The surface this nanobody covers is mostly helical, a mix of hydrophobic and charged side chains that takes in the target's N-terminal end. The target is a DUF3572 domain-containing protein from Pseudorhodoplanes sp.

Target sequence: MLLGDLIRKFDDGNAALEALMSLNDLALVTRVEAAARENELPVGEYAARATRRYIDQASDEDWLTLIGQMARVTDPAEYFLRQALAQALAGKFG

Starting nanobody: DVQLQESGGGLVQAGGSLRLSCAASGSIADFLITGWWRQAPGKEREFVARITIFGNTLLADSVKGRFTISIDSAENTLALQMNRLKPEDTAVYYCFAIDSRIYWGQGTQVTVSS

Modelled complex:
């Protein structure tokens, strides 16, 4: 499954929650839900905006670093989602 | 493993147009980034254009206003519409796709004659 297949599912709110649960990271899910609530957004929309910003704004250097790290992990899609969401959570959405 | 294949290259007169296509073994629309690089003989590879999975486009200044990048969902292809071609556009054009890795096509020759 392509990483983009997973990312597209985040635009469907029910599918986005299922995808987040499939990461098997309750702490991350809890933080994303809390941040979504603070921003008055559905969880899926918060995740979609975070992911879109990460993809659209990453520099060539950022992509090279990300690809290098994904080559070293068991689940590149999980790693990517964690990085995109972590960036949004650290910088607060907006 | 992802396979990328370019088509649509050829010989064209200056001022003419060509449309390049890139097909993938999977869904082209589901890569995080897809795009085109080119390389003229004796020169370094040059970025041409890319489109993100969300439709955000970026074109090199040298082709802005003349080239358009798009995804054709019905054909499952990435397209590069090249208008008002100049001899300086002569190069091998490479399709690329980024997901968990970078994938490259084999290249297609575009030659623009005076």
């Amino acid at each position: 499954m392509l990483l983009g297949d997973l990312i597209r599912k985040f635009d469907d709110g029910n599918a986005a929650l299922e995808a987040l649960m499939s990461l098997n990271d309750l702490a991350l899910v809890t933080r994303v839900e809390a941040a979504a609530r603070e921003n008055e957004l559905p969880v899926g929309e918060y995740a979609a905006r975070a992911t879109r910003r990460y993809i659209d704004q990453a520099s060539d250097e950022d992509w090279l670093t990300l690809i290098g790290q994904m080559a070293r992990v068991t689940d590149p899609a999980e790693y990517f989602l964690r990085q995109a969401l972590a960036q949004a959570l650290a910088g607060k959405f907006g | 493993d992802v396979q990328l294949q370019e088509s649509g290259g050829g010989l064209v007169q200056a001022g003419g147009s060509l449309r390049l296509s890139c097909a993938a073994s999977g869904s082209i629309a589901d890569f995080l980034i897809t795009g085109w690089w080119r390389q003229a003989p004796g020169k370094e590879r040059e970025f041409v254009a890319r489109i993100t999975i969300f439709g955000n486009t970026l074109l090199a200044d040298s082709v802005k206003g003349r080239f358009t990048i798009s995804i054709d969902s019905a054909e499952n292809t990435l397209a590069l519409q090249m208008n008002r071609l100049k001899p300086e556009d002569t190069a091998v054009y490479y399709c690329f796709a980024i997901d968990s890795r970078i994938y490259w096509g084999q290249g297609t020759q575009v030659t623009v004659s005076s």

All structures and outcomes here come from computation, and none has been measured. Each step makes one or more swaps in the baseline, the best design so far. Residues are numbered sequentially along each chain, not by an antibody scheme, and CDR1, CDR2 and CDR3 are the nanobody's binding loops.

What happens with A29D/D99V, which adds an acid to CDR1 and removes one from CDR3? The pair is predicted to weaken binding. Neither the starting design nor this variant can be placed reliably on the target, so contacts cannot explain the result.

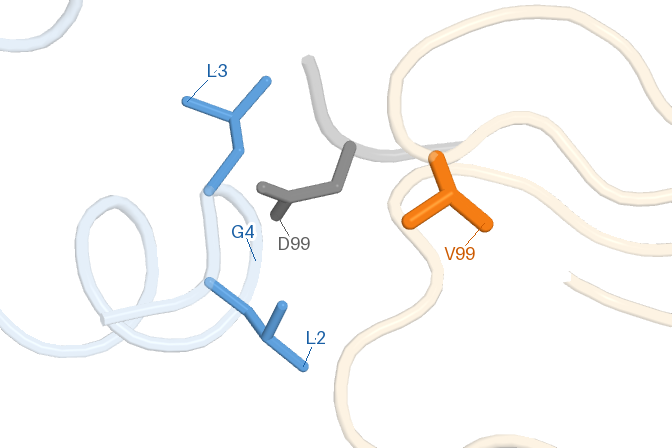
D99V is shown with target L2, L3 and G4, with the old side chain gray, the new one orange and target residues blue. These views use one predicted model apiece and draw its polar contacts as dashes; only those that persist from model to model count as bonds in the text.

How does A29E/T52N fare, with glutamate in CDR1 and asparagine in CDR2? It is predicted to bind worse than the start. The binding geometry is again uncertain, and the effects of the two swaps cannot be separated.

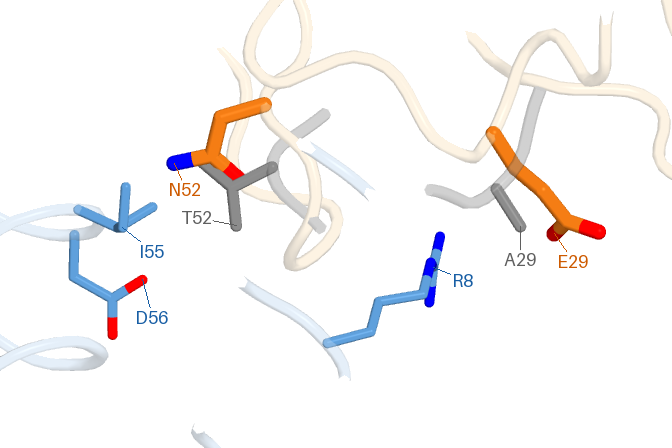
A29E and T52N are shown with target R8, I55 and D56.

What does D99I do on its own? The predicted effect is negative, and the start remains the baseline. Both variants with a branched hydrocarbon in place of this aspartate have lost ground, which suggests a useful role for the acid, though there is no trustworthy pose to show it.

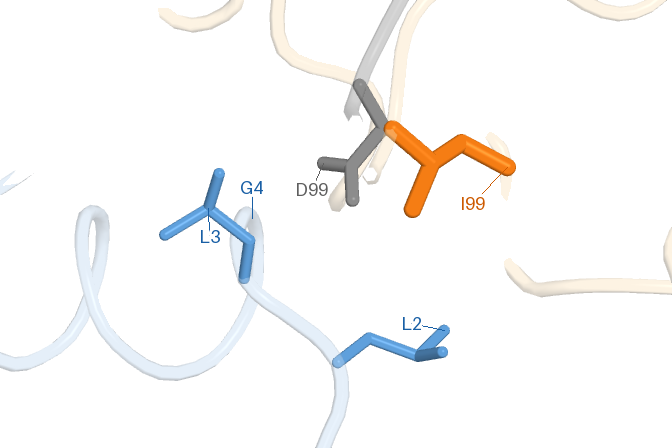
D99I appears beside target L2, L3 and G4.

What comes of I53M, an exchange of hydrophobic residues in CDR2? It is predicted to strengthen binding greatly and becomes the baseline. The previously uncertain complex now has a well-defined pose, in which binder M53 lies against target G4, I7, R8 and I55 and makes a backbone hydrogen bond to R8. Isoleucine branches close to the backbone, whereas methionine is longer and more flexible, which may let it settle among these helical residues.

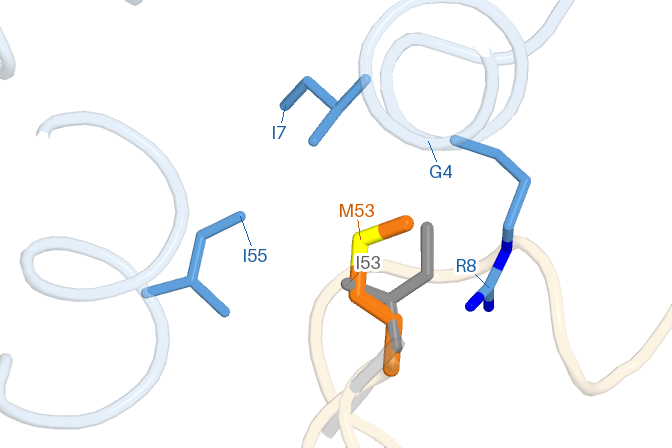
I53M is drawn with target G4, I7, R8 and I55.

How does F54W, a larger ring at the next CDR2 position, compare? It is predicted to bind far worse. In the baseline, binder F54 rests against target I7, R52, I55 and D56, but with tryptophan the pose becomes unreliable. The double ring may be the wrong shape for a site that accommodates phenylalanine.

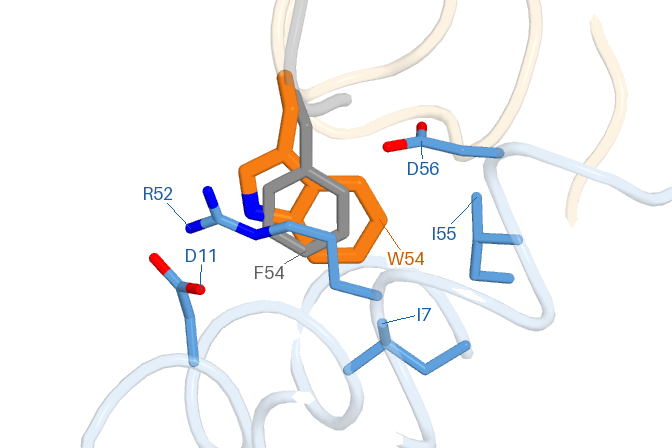
F54W is shown with target I7, D11, R52, I55 and D56.

What if L32F/F54L trades leucine and phenylalanine between CDR1 and CDR2? The predicted effect is strongly negative. Binder L32 normally meets a hydrophobic cluster of target L3, W63 and F80, and the variant has no dependable placement. A ring could crowd that cluster, leucine could underfill the space left by binder F54, or both.

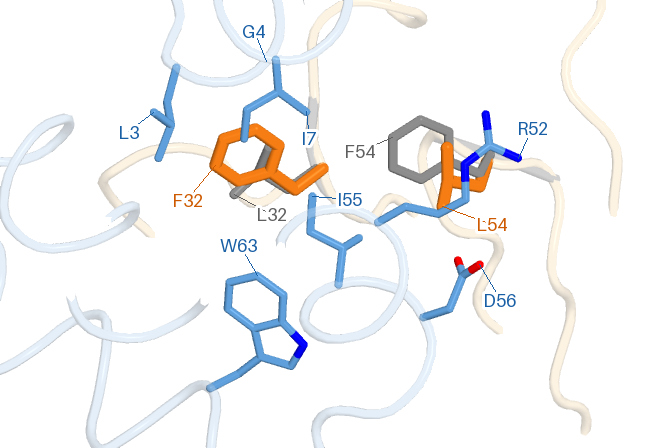
L32F/F54L is laid onto the earlier design's pose, with target L3, G4, I7, R52, I55, D56 and W63.

Does I33V/F54W, pairing a smaller CDR1 residue with the tryptophan, help or hurt? It is predicted to weaken binding sharply. Binder I33 touches target W63 in the baseline, while the variant's contacts are uncertain. Since F54W alone causes a large drop, this step says little about valine.

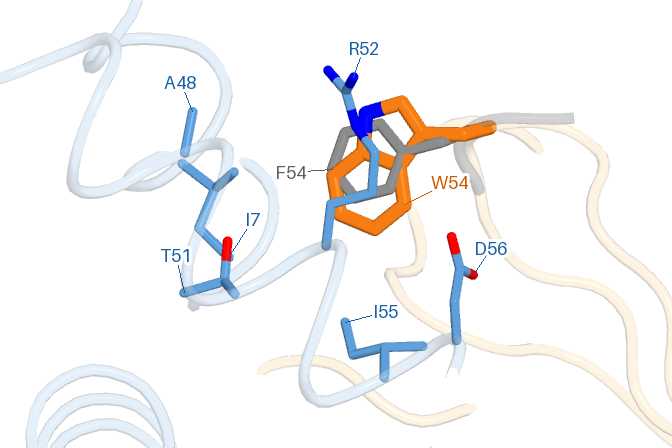
F54W appears with target I7, A48, T51, R52, I55 and D56.

What is the effect of S100Y in CDR3? This design is predicted to bind better, and the swap joins I53M in the baseline. Serine only grazes target I67, M70 and P76, whereas tyrosine lies against L2, L3, P76 and A77. Its broad ring probably covers nonpolar surface that serine is too small to reach, bridging the target's N-terminus and a later helix.

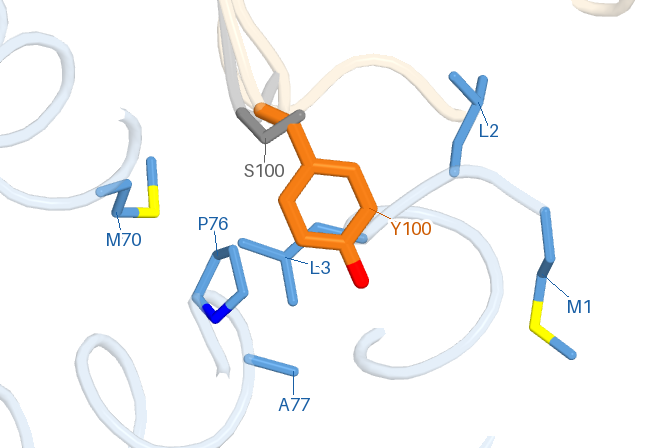
S100Y is drawn with target M1, L2, L3, M70, P76 and A77.

How does the same position respond to Y100N? The swap is predicted to weaken binding greatly. The tyrosine's packing gives way to glancing contact with target L3, I67 and M70. Asparagine, like serine, is small and polar, which supports the idea that this patch rewards a large surface to pack against.

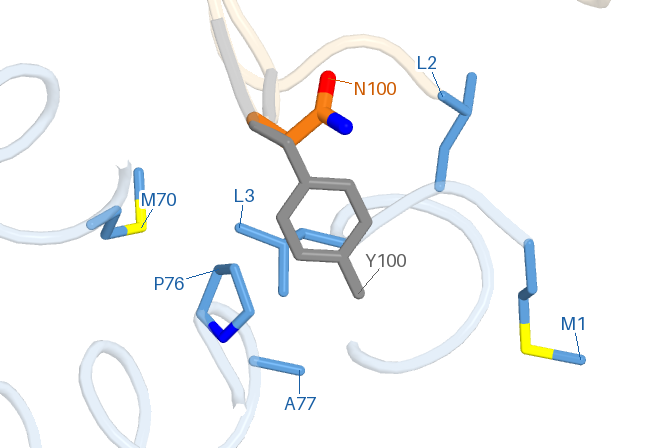
Y100N is shown with target M1, L2, L3, M70, P76 and A77.

What about F54Y/Y100W, which keeps both positions aromatic? The predicted effect is large and negative. Binder Y54 hydrogen-bonds to target D11 and still meets R52 and I55, but no longer I7 or D56. Binder W100 keeps target L2, L3 and P76, exchanges A77 for L6, and hydrogen-bonds to the backbone of M1.

Elsewhere, binder L32 gains target I7 and binder I102 gains target L64, while binder I98 loses target W63. These scattered changes suggest a shifted interface whose cost the new hydrogen bonds do not repay, although neither swap can be singled out.

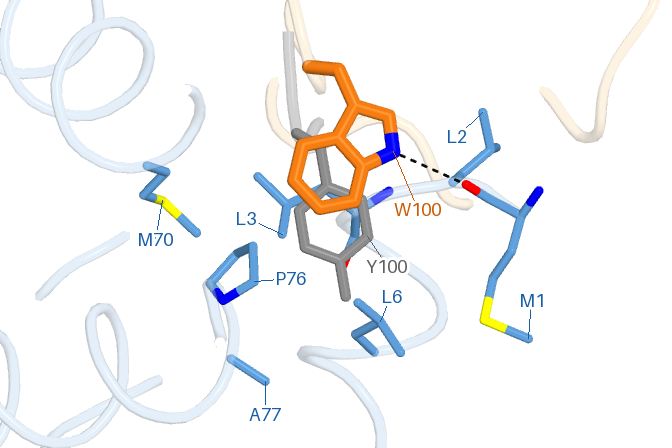
Y100W appears with target M1, L2, L3, L6, M70, P76 and A77.

What follows from D30L/F31Y in CDR1? The variant is predicted to bind worse. Binder D30 forms a salt bridge with target R8 while sitting near the like charge of target D5. Leucine removes both interactions and simply rests on R8, and either ring at binder position 31 touches target L2. Losing a polar partner for this charged patch may be the cost, but the added tyrosine hydroxyl could also matter.

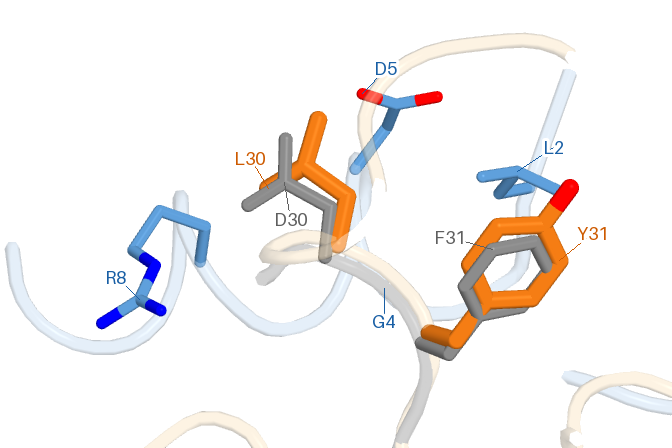
D30L and F31Y are drawn with target L2, G4, D5 and R8.

Where does L58Q, a polar replacement in CDR2, leave the design? Predicted binding is about the same, and the swap is not kept. Neither side chain makes lasting contact with the target, which probably explains the indifference.

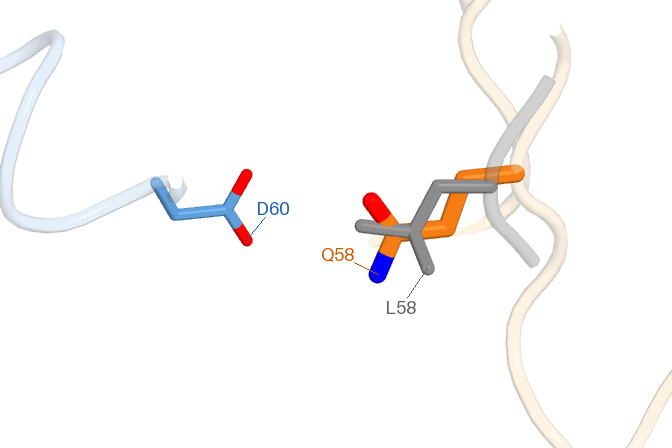
L58Q is shown with target D60.

How does CDR2 take M53F/N56L? The pair is predicted to weaken binding severely. In the baseline, binder M53 fits among target G4, I7, R8 and I55, and binder N56 touches target D56. The variant cannot be positioned with confidence. A rigid ring might fit poorly where flexible methionine does well, but the leucine's share is unknown.

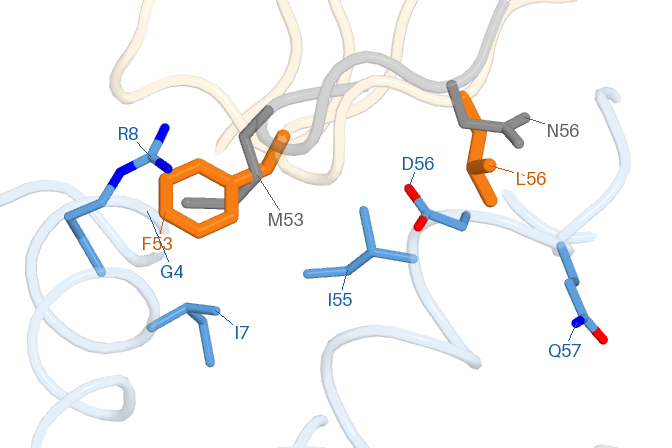
M53F/N56L is laid onto the earlier design's pose, with target G4, I7, R8, I55, D56 and Q57.

What does F54L do without an accompanying swap? It is predicted to bind much worse. Phenylalanine's packing against target I7, R52, I55 and D56 is replaced by an uncertain pose. With both smaller leucine and larger tryptophan disfavored, the site seems to select for shape as well as hydrophobicity.

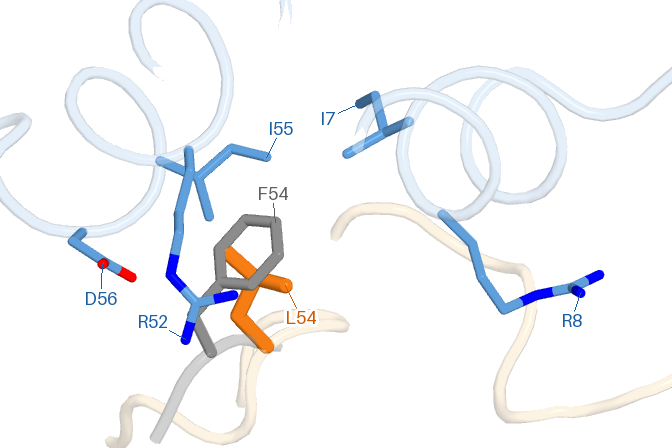
F54L appears with target I7, R8, R52, I55 and D56.

What results from F54Y/Y100A, adding a hydroxyl in CDR2 and removing a ring in CDR3? A strongly negative effect is predicted, and no reliable pose emerges. Alanine is presumably too short to reproduce the tyrosine's contacts with target L2, L3, P76 and A77. The hydroxyl may also disturb the fit near target I7 and I55, but this step does not separate the two.

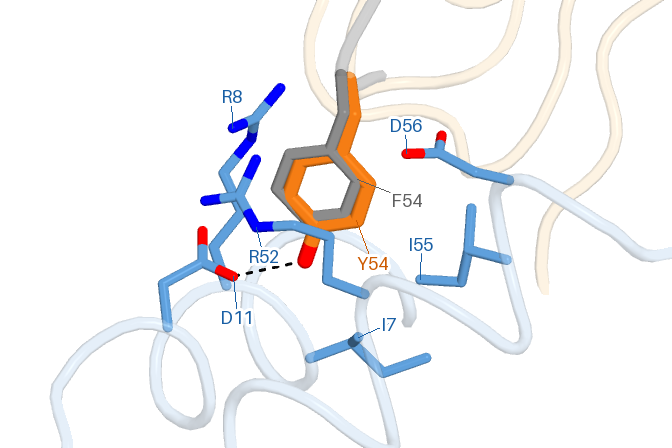
F54Y is drawn with target I7, R8, D11, R52, I55 and D56.

What if D99R reverses a charge in CDR3? The design is predicted to bind far worse. Binder D99 sits against target L2 and L3 and hydrogen-bonds to the backbone of L3 and G4, whereas arginine leaves the pose unresolved. The first turn of a helix exposes backbone NH groups, and aspartate probably caps them here. Arginine cannot do so, nor can the valine and isoleucine tried earlier.

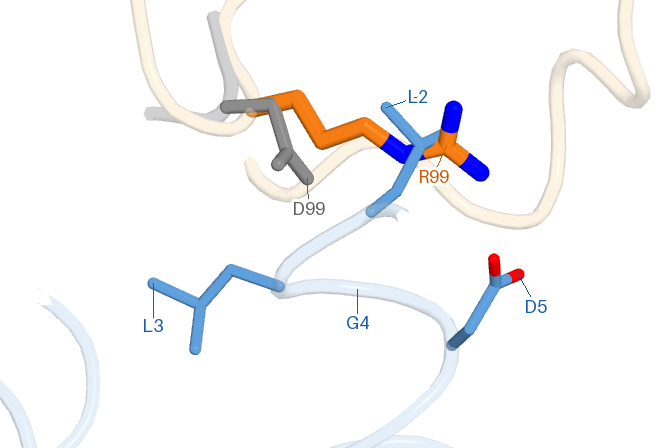
D99R is laid onto the earlier design's pose, with target L2, L3, G4 and D5.

How does A29V, a bulkier residue in CDR1, perform? The predicted effect is roughly neutral, so alanine stays. Both residues hydrogen-bond to target R8 through their backbone, which may be why the side chain matters little here. An added contact between binder D30 and target D5 brings no evident benefit.

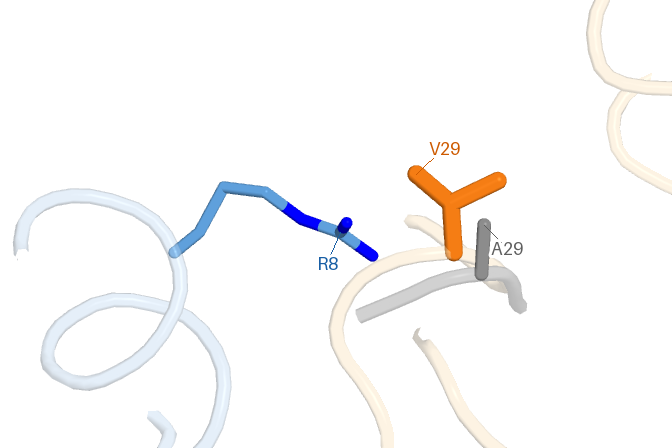
A29V is shown with target R8.

What do the conservative swaps I33V/I102L do in CDR1 and CDR3? Together they are predicted to strengthen binding, and both enter the baseline. Binder V33 meets target W63 as isoleucine does, and binder position 102 only brushes target I67 before and after. The contacts do not explain the gain, and neither swap can take the credit alone.

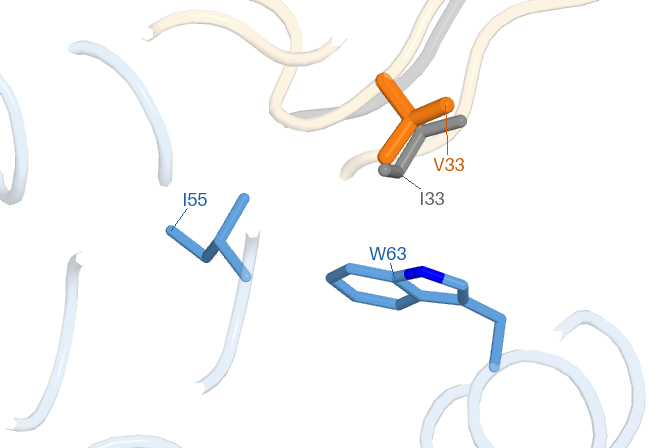
I33V appears with target I55 and W63.

How does D30S/N56V, spanning CDR1 and CDR2, compare? It is predicted to bind about as well as the baseline, which is retained. Binder S30 gives up the salt bridge to target R8, but replaces the like-charge approach to target D5 with a hydrogen bond, so the changes may offset each other. Binder V56 touches target D56 just as asparagine does.

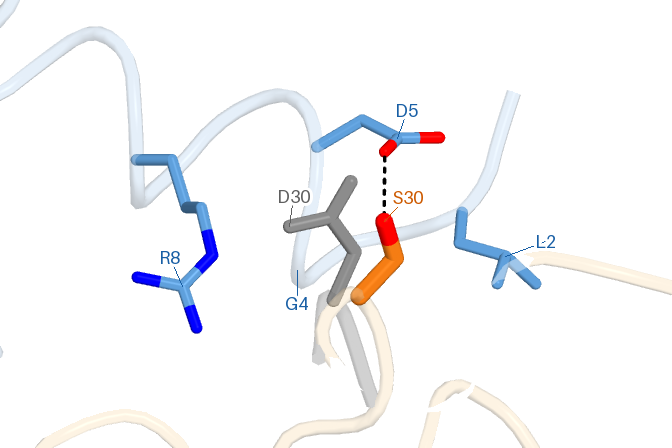
D30S is drawn with target L2, G4, D5 and R8.

The best design overall carries I33V/I53M/S100Y/I102L. It has a confidently modelled interface and is predicted to bind far better than the start.

Final nanobody: DVQLQESGGGLVQAGGSLRLSCAASGSIADFLVTGWWRQAPGKEREFVARITMFGNTLLADSVKGRFTISIDSAENTLALQMNRLKPEDTAVYYCFAIDYRLYWGQGTQVTVSS

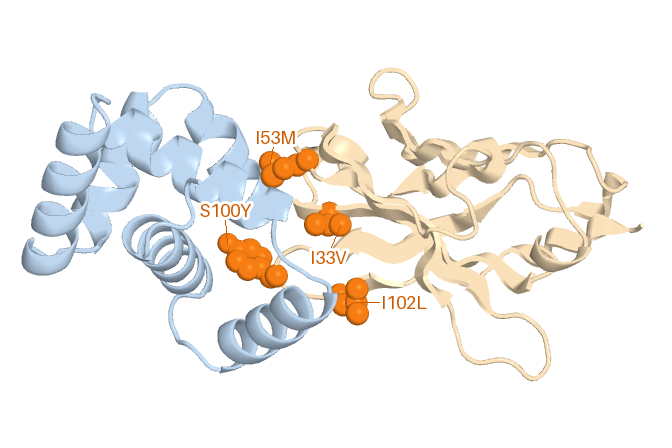
The whole final complex is shown with the target pale blue, the binder pale orange and the side chains that differ from the start as orange spheres.

The predictions favor a binder with closely fitted hydrophobic residues in CDR2: flexible methionine at 53 and phenylalanine at 54, both against target I7 and I55. Beside them, binder R50 and T52 hydrogen-bond to target D56. In CDR3, they favor aspartate at 99 for the backbone of target L3 and G4, and tyrosine at 100 to cover target L2, L3 and P76. Binder L32, V33 and I98 supply aliphatic packing around target W63, with V33 favored in combination with L102. Binder position 30 appears to suit a polar partner for target D5 or R8, while valine at 29 or 56 and glutamine at 58 are tolerated.

The changes to avoid, by these predictions, are leucine or tryptophan at binder position 54, a hydrophobic or positive residue at 99, and a small polar residue at 100. Tyrosine at 54 and phenylalanine at 32 or 53 also look unfavorable, though each appears only alongside another swap.